User: The target is a Post-SET domain-containing protein from Planctomycetia.

Target sequence: MRIYPRHLPVIADEPQAEEFRVIDVDDHRGQGVEVLRRFAAGELLFRMNGVLRDYVTQYTLQVGPNEHLDDPYVGGKVLHCCDPNSMLEPRTRCYIAVRDIEPGELLTMDYDLTEDYLFKAFECRCGADNCRGYVAGRLAEVPAVANA

Starting binder: NLYVPDRELSDEEIEEYYRRIARLYLNGDVDDADFLERAVLDNLHAKGQKKQGIDVQNRLYDEVPKYFRR

This is the structural model for those sequences.
């Protein structure tokens, strides 16, 4: 079953409702993408659909210089983690597992690996050992106190 | 109710759309809220009202942060 709405063209490797589900996580993180089956490290998770924009929104993923793929349905709801279980490949617009992922886990990516600037910088509470404490995009200036 | 005209919006119209989007989110009508927000932002940017689009998103982030990814 498609997750993306019927007015969007069907694309190869798009996410299926049997594999992923958008859920409410908590008041801090908002929504997230739950994995419903096992994926192995290196396995393709899904290819993003969406509308390409020249500006950032709360649901865009940067896929190139001034190229922001707006996906309010799946990709734009993948949460941040400083030690994530997935990565977005900008050229192919595919999410790839970077480690084994079990059913029930939330998909995560490191926004600082793709986004020059986030729509809104935020305090990170992912709990990873390497947590940066603050996420703003790879080109943003972050105060030294926030980095601590 | 999810219709956005294909023209520049006045400040009063933008305020009304913002309040409608925020109400949809607060009522848990997330799919309708996401759709209307996208339609409003698309129109604002297409008509050269980029500042207003950024302001709407910032206000929604502050008003209904639960629906914004982190």
């Amino acid at each position: 079953m498609r997750i993306y709405p019927r007015h969007l063209p069907v694309i190869a490797d798009e996410p299926q409702a049997e594999e992923f589900r958008v859920i409410d996580v908590d008041d801090h993180r908002g929504q997230g993408v739950e994995v419903l089956r096992r994926f192995a490290a290196g396995e393709l998770l899904f290819r993003m659909n969406g509308v390409l924009r020249d500006y950032v929104t709360q649901y865009t993923l940067q896929v190139g210089p001034n190229e922001h793929l707006d996906d309010p349905y799946v990709g734009g709801k993948v949460l941040h983690c400083c030690d994530p279980n997935s990565m977005l490949e900008p050229r192919t617009r595919c999410y790839i597992a970077v480690r084994d992922i079990e059913p029930g886990e939330l998909l995560t990516m490191d926004y600082d690996l793709t986004e020059d600037y986030l729509f809104k910088a935020f305090e990170c509470r992912c709990g990873a050992d390497n947590c940066r404490g603050y996420v703003a995009g790879r080109l943003a200036e972050v105060p030294a106190v926030a980095n601590a | 109710n999810l219709y956005v005209p294909d023209r520049e919006l006045s400040d009063e119209e933008i305020e009304e759309y913002y309040r409608r989007i925020a109400r949809l989110y607060l009522n848990g009508d997330v799919d309708d809220a996401d759709f209307l927000e996208r339609a409003v932002l698309d129109n604002l940017h297409a008509k050269g009202q980029k500042k207003q689009g950024i302001d709407v998103q910032n206000r929604l982030y502050d008003e209904v942060p639960k629906y914004f990814r982190r």

Reply: All structures and outcomes here are computed from models of the binding interface, not measured.

User: Does predicted binding survive two binder changes, Y to F at position 61 and F to I at position 68?

Reply: No, it is predicted to weaken. In the template, the best design so far, Y61 in helix 3 rests against target K120, and F68 in the tail lies against target Q58. The mutant gives up a hydroxyl and an aromatic ring and has no reliably modelled placement, so neither change can be singled out.

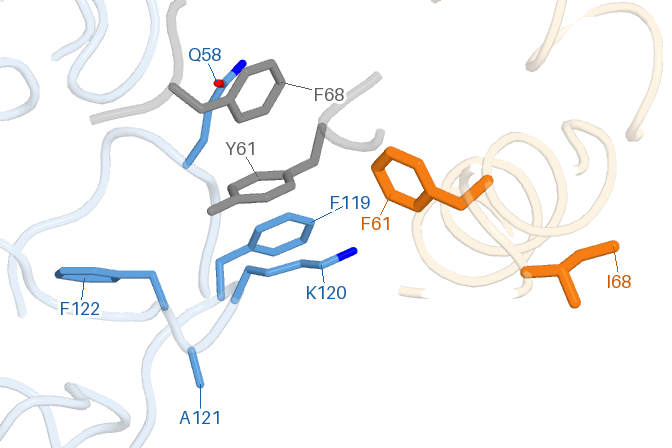
Y to F at 61 and F to I at 68 are overlaid on the template pose near target Q58 and K120, with old side chains gray, new ones orange and target residues blue. The close-ups each come from a single predicted structure, whose polar contacts are dashed; the text counts only contacts that most of the models share.

User: Is a mutant with R to K at position 38, Y to H at 61 and R to Q at 69 a stronger binder than the template?

Reply: No, it is predicted to be weaker. Binder R38, in helix 2, forms a salt bridge with target D70. Binder R69, in the tail, hydrogen bonds to the backbone of target Q58 and T60. Losing arginine's branched hydrogen-bond donors may matter, but the ring beside target K120 also changes, and the mutant's position is uncertain.

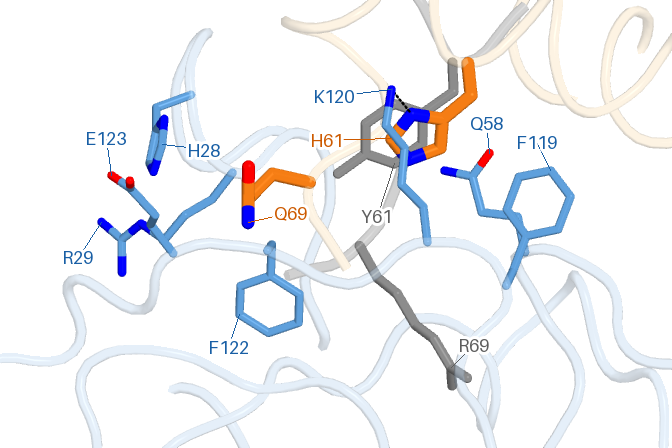
R to Q at 69 and Y to H at 61 appear with target H28, Q58, K120 and F122.

User: Do D to K at position 34, D to L at 42 and R to F at 70 make a better binder?

Reply: No, a worse one in the prediction, with no dependable pose. Binder D34 and D42, in helix 2, pair with target K77 and R53, while the terminal R70 lies against target H28 and F122. Both acids disappear, and a positive charge lands where it could repel K77.

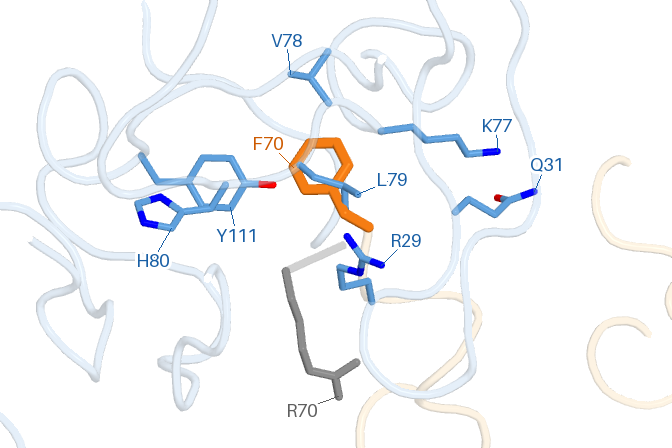
R to F at 70 is overlaid on the template pose near target R29, H80 and Y111.

User: Would E to Q at position 37 with D to M at 42 hurt the binder's grip?

Reply: Yes, binding is expected to weaken. Binder E37, in helix 2, hydrogen bonds to target Q58, and binder D42 engages target R53 and Y55. Glutamine can still hydrogen bond, but methionine is a poor substitute for those polar links. With no settled pose, their shares of the loss are unknown.

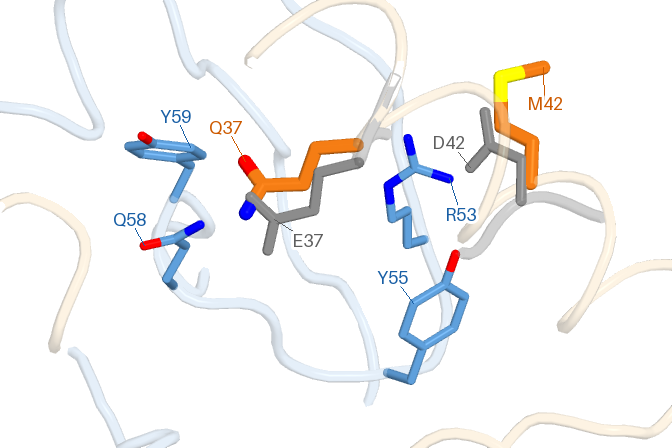
E to Q at 37 and D to M at 42 are overlaid on the template pose beside target R53, Y55, Q58 and Y59.

User: I'm tempted to drop the mutant with L to F at position 41, I to V at 54 and R to V at 69. Would I miss a better binder?

Reply: No, drop it; predicted binding declines. Binder L41 in helix 2 only grazes target Y55 and T57, and binder I54 in helix 3 just brushes target F119. Valine cannot reproduce R69's side-chain hydrogen bonds, which makes it a plausible cause, though the mutant's placement is unresolved.

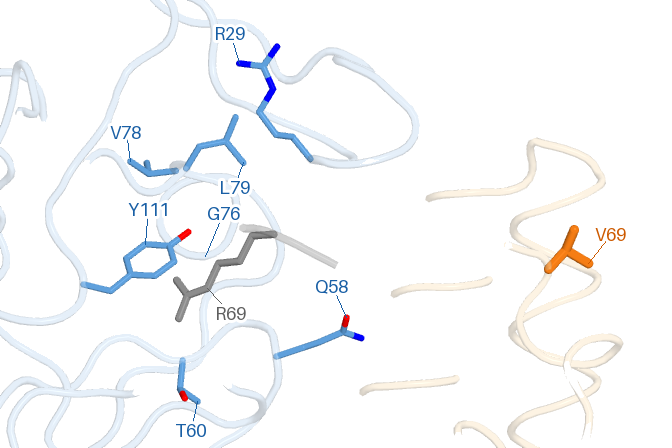
R to V at 69 is overlaid on the template pose among target Q58, T60 and Y111.

User: Predict the effect of Q to E at position 57 on complex formation.

Reply: It is predicted to be disfavoured. Binder Q57, in helix 3, sits against target T57 and F119 and hydrogen bonds to the backbone of target Q58. Glutamate keeps the shape but adds charge and loses the amide donor. No trustworthy pose emerges to show whether that matters.

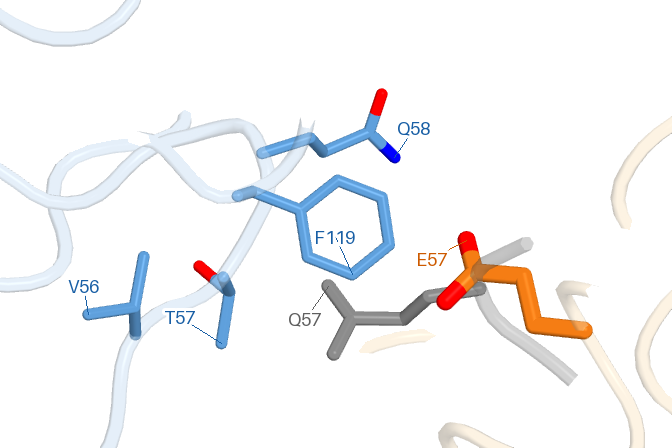
Q to E at 57 is overlaid on the template pose near target T57, Q58 and F119.

User: Does binding survive D to E at position 32, E to K at 37 and R to K at 69 intact?

Reply: No, it weakens in the model, which finds no clear placement. Binder D32, in helix 2, has no lasting target contact. The likelier causes are the charge reversal beside target Q58 and lysine's more limited hydrogen bonding at 69.

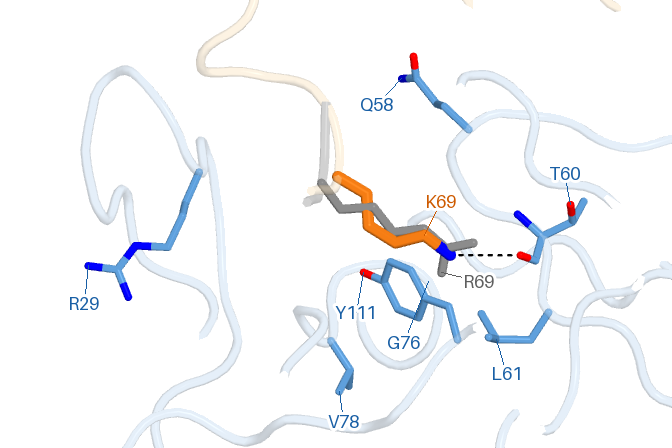
R to K at 69 appears with target Q58, T60, L61 and Y111.

User: Is the mutant with only D to Q at position 42 stronger than the template?

Reply: No, it is predicted to be weaker, and its pose is uncertain. A neutral amide can hydrogen bond but cannot keep the salt bridge to target R53, which this template may rely on.

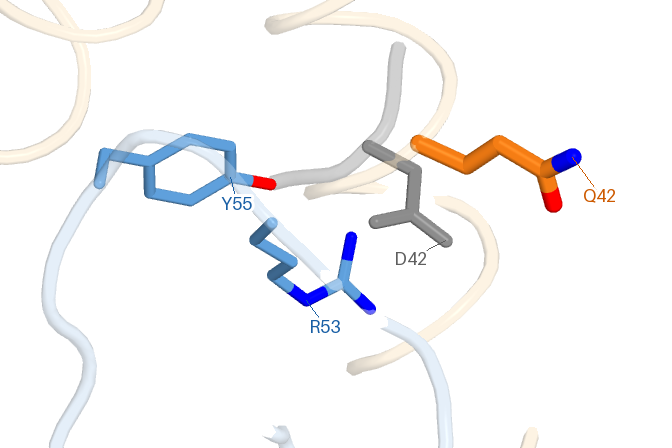
D to Q at 42 is overlaid on the template pose beside target R53 and Y55.

User: Does R to Y at position 69 make a better binder?

Reply: No, the prediction is for a worse one, without a well-defined pose. Binder R69 lies along target L61 and Y111 while reaching the target backbone. A rigid ring probably cannot do both jobs, and this time the loss traces to position 69 alone.

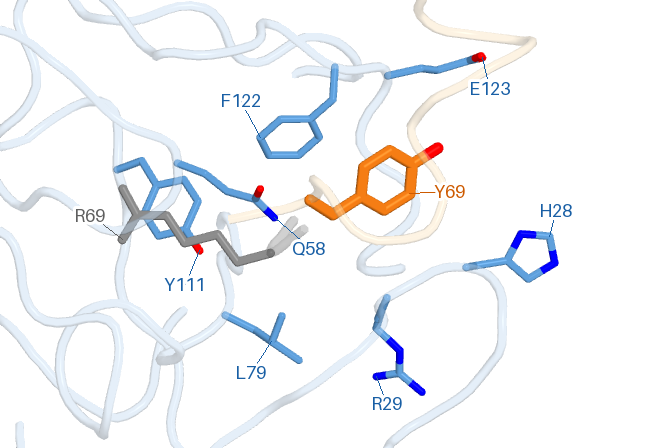
R to Y at 69 appears with target H28, Q58, Y111 and F122.

User: Would Y to F at position 61, by itself, hurt the grip?

Reply: Yes, it is expected to weaken binding, and the pose becomes unreliable. Only the hydroxyl goes. Binder Y61 shows packing against target K120 but no hydrogen bond to it, so the contacts don't explain the loss.

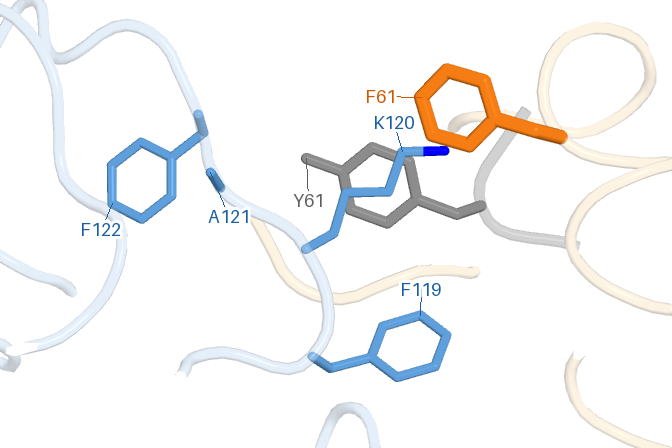
Y to F at 61 is overlaid on the template pose near target F119, K120 and F122.

User: If I drop the mutant with D to E at position 34, D to Q at 42 and Q to E at 57, do I miss a better binder?

Reply: Yes, keep it; it is predicted to bind better and becomes the template. Binder E34 retains the salt bridge to target K77 and the packing on target Y59, though not the hydrogen bond to Y59. Binder Q42 hydrogen bonds to target R53 in place of a salt bridge, releasing target Y55. Binder E57 keeps glutamine's contacts, while binder K66 loses a backbone bond to target G30.

These contacts don't account for the gain. The changes at 42 and 57 each do worse alone, so context matters. The longer acid at 34 may help, but it is never tested separately.

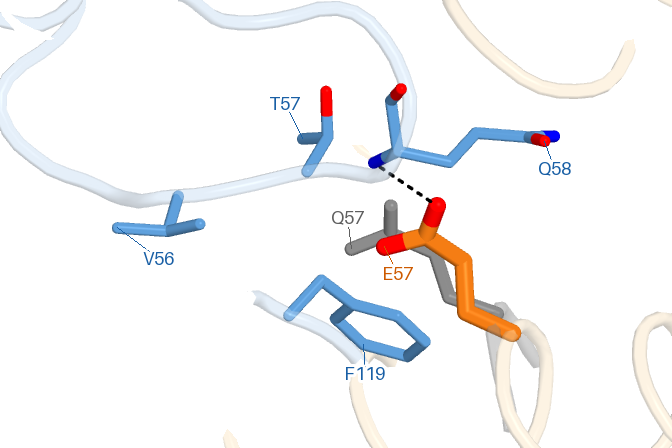
Q to E at 57 appears with target T57, Q58 and F119.

User: What do you predict for complex formation with L to E at position 26 and G to A at 53?

Reply: It is predicted to be favoured, and both changes carry forward. Neither position, in helices 1 and 3 respectively, holds a steady target contact before or after. Elsewhere, binder E57 gains packing on target Q58 and binder N58 on target F119, while binder R38 loses a hydrogen bond to target Y73. Alanine suits a helix better than glycine and may steady helix 3, though the glutamate could also contribute.

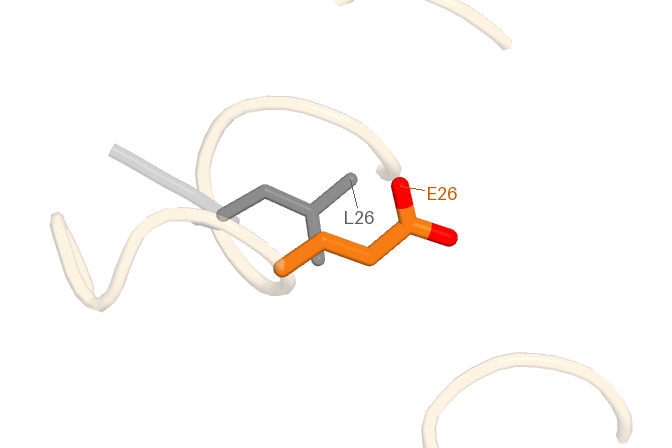
L to E at 26 is shown, with no target residue near enough to draw.

User: Does binding survive L to A at position 41?

Reply: Yes, it is predicted to stay about the same, and the template is kept. Binder L41 skims target T57, and alanine skims target Y55 instead. Binder E57 and K66 lose some packing, but the leucine's bulk appears dispensable in this template.

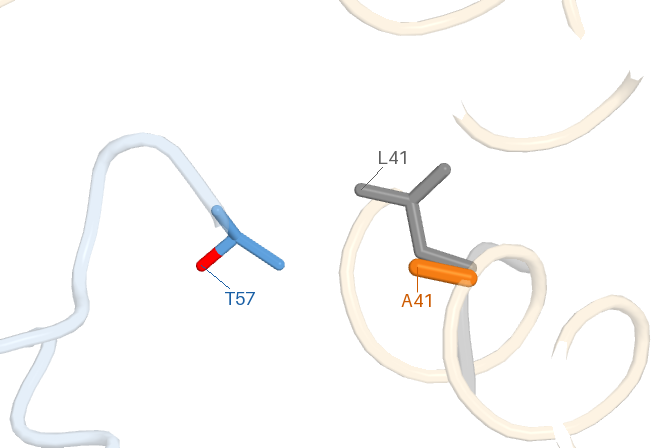
L to A at 41 appears beside target T57.

User: Is the mutant with N to G at position 58 stronger than the template?

Reply: No, the two are about equivalent in the model, so the template stays. Binder N58, in helix 3, leans on target F119, which glycine hardly reaches. That packing seems to add little.

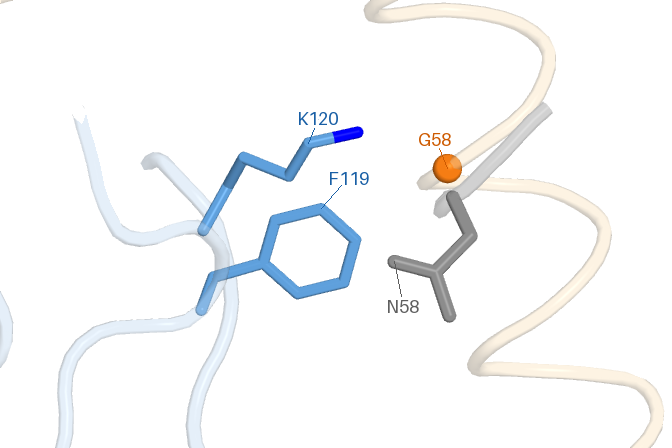
N to G at 58 appears with target F119 and K120.

User: Do D to P at position 62 and R to K at 69 make a better binder?

Reply: No, a far worse one by prediction, with no credible pose. Binder D62 makes only glancing contact with target K120, but proline could distort helix 3. Binder R69 here hydrogen bonds to the backbone of target Q58, T60 and G76, a network lysine is unlikely to match. Either change could be responsible.

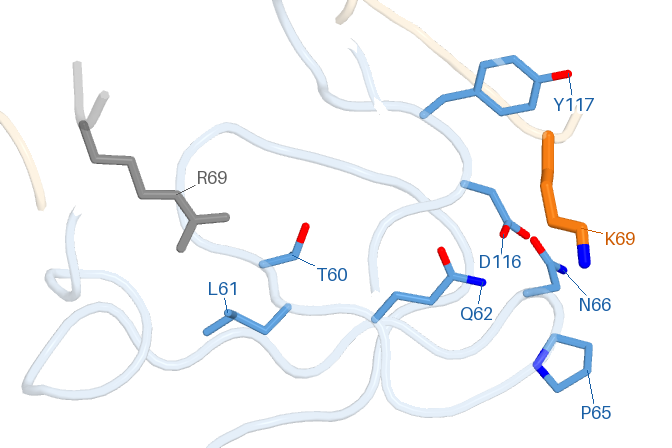
R to K at 69 is overlaid on the template pose near target T60, L61 and Q62.

User: Would E to D at position 37 hurt the grip?

Reply: No, it is predicted to improve it greatly, and this mutant becomes the template. Like the glutamate, binder D37 hydrogen bonds to target Q58 and Y59 and packs against Y59. The differences lie around it. Binder L41 now meets Y59, and binder R38 settles against target D70 and is no longer close to the like-charged target R53. Binder E57 hydrogen bonds to Q58's side chain instead of its backbone and leaves target T57. The shorter acid may let helix 2 seat more snugly.

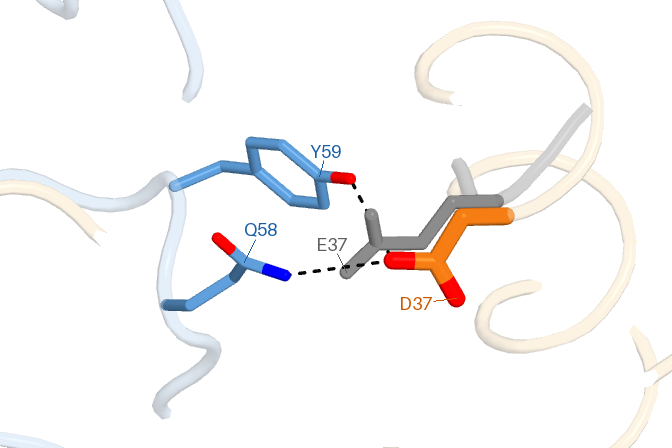
E to D at 37 appears with target Q58 and Y59.

User: I'm tempted to drop the mutant with K to L at position 66 and R to A at both 69 and 70. Would I miss a better binder?

Reply: No, drop it; predicted binding falls sharply. In the binder's tail, L66 loses lysine's salt bridge to target D27 and the backbone bond to target G30. A69 merely brushes target R29, giving up arginine's hold on target T60, L61 and Y111. A70 keeps the backbone bond to target H80 but loses target H28, Y111 and F122. Binder N58 and F68 also shed contacts. The long, basic side chains seem to anchor the tail, though their individual roles are not separated.

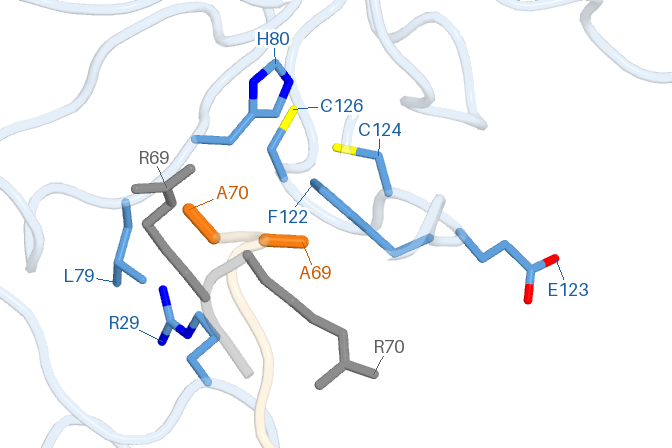
R to A at 69 and 70 are shown near target R29, H80 and F122, with the template overlaid on the mutant's pose.

User: Which design is best overall, and what does this target want?

Reply: The best is the current template, predicted to bind far better than the start, with a confidently modelled interface. It carries L to E at position 26, D to E at 34, E to D at 37, D to Q at 42, G to A at 53 and Q to E at 57.

Final binder: NLYVPDRELSDEEIEEYYRRIARLYENGDVDDAEFLDRAVLQNLHAKGQKKQAIDVENRLYDEVPKYFRR

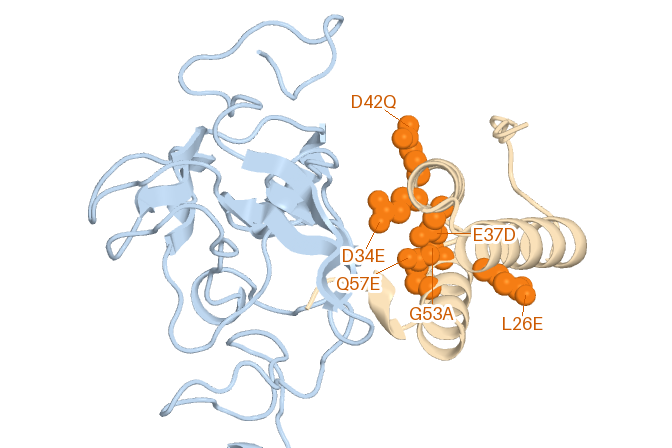
The whole final complex shows the target in pale blue, the binder in pale orange and the changed side chains as orange spheres.

On helix 2, the predictions favor a short acid at 37 for target Q58 and Y59, the clearest single gain. The best design also has an acid at 34 for target K77, arginine at 38 for target D70, and a polar side chain at 42 for target R53. On helix 3, they favor tyrosine at 61 against target K120. Glutamine at 42 and glutamate at 57 are favored only together with glutamate at 34, and alanine at 53 is supported only alongside glutamate at 26.

In the tail, they favor arginine at 69 for the target backbone and Y111, since every mutant replacing it does worse. Lysine at 66 for target D27, phenylalanine at 68 for target Q58 and F119, and arginine at 70 for target H28 and F122 look worth keeping, though none is tested alone.

Positions 41 and 58 tolerate smaller residues, at least before 37 is shortened. The predictions argue against stripping the tail's basic side chains or removing the hydroxyl at 61 and, on evidence from combined changes only, against lysine at 34 or 37, hydrophobic residues at 42 and proline in helix 3.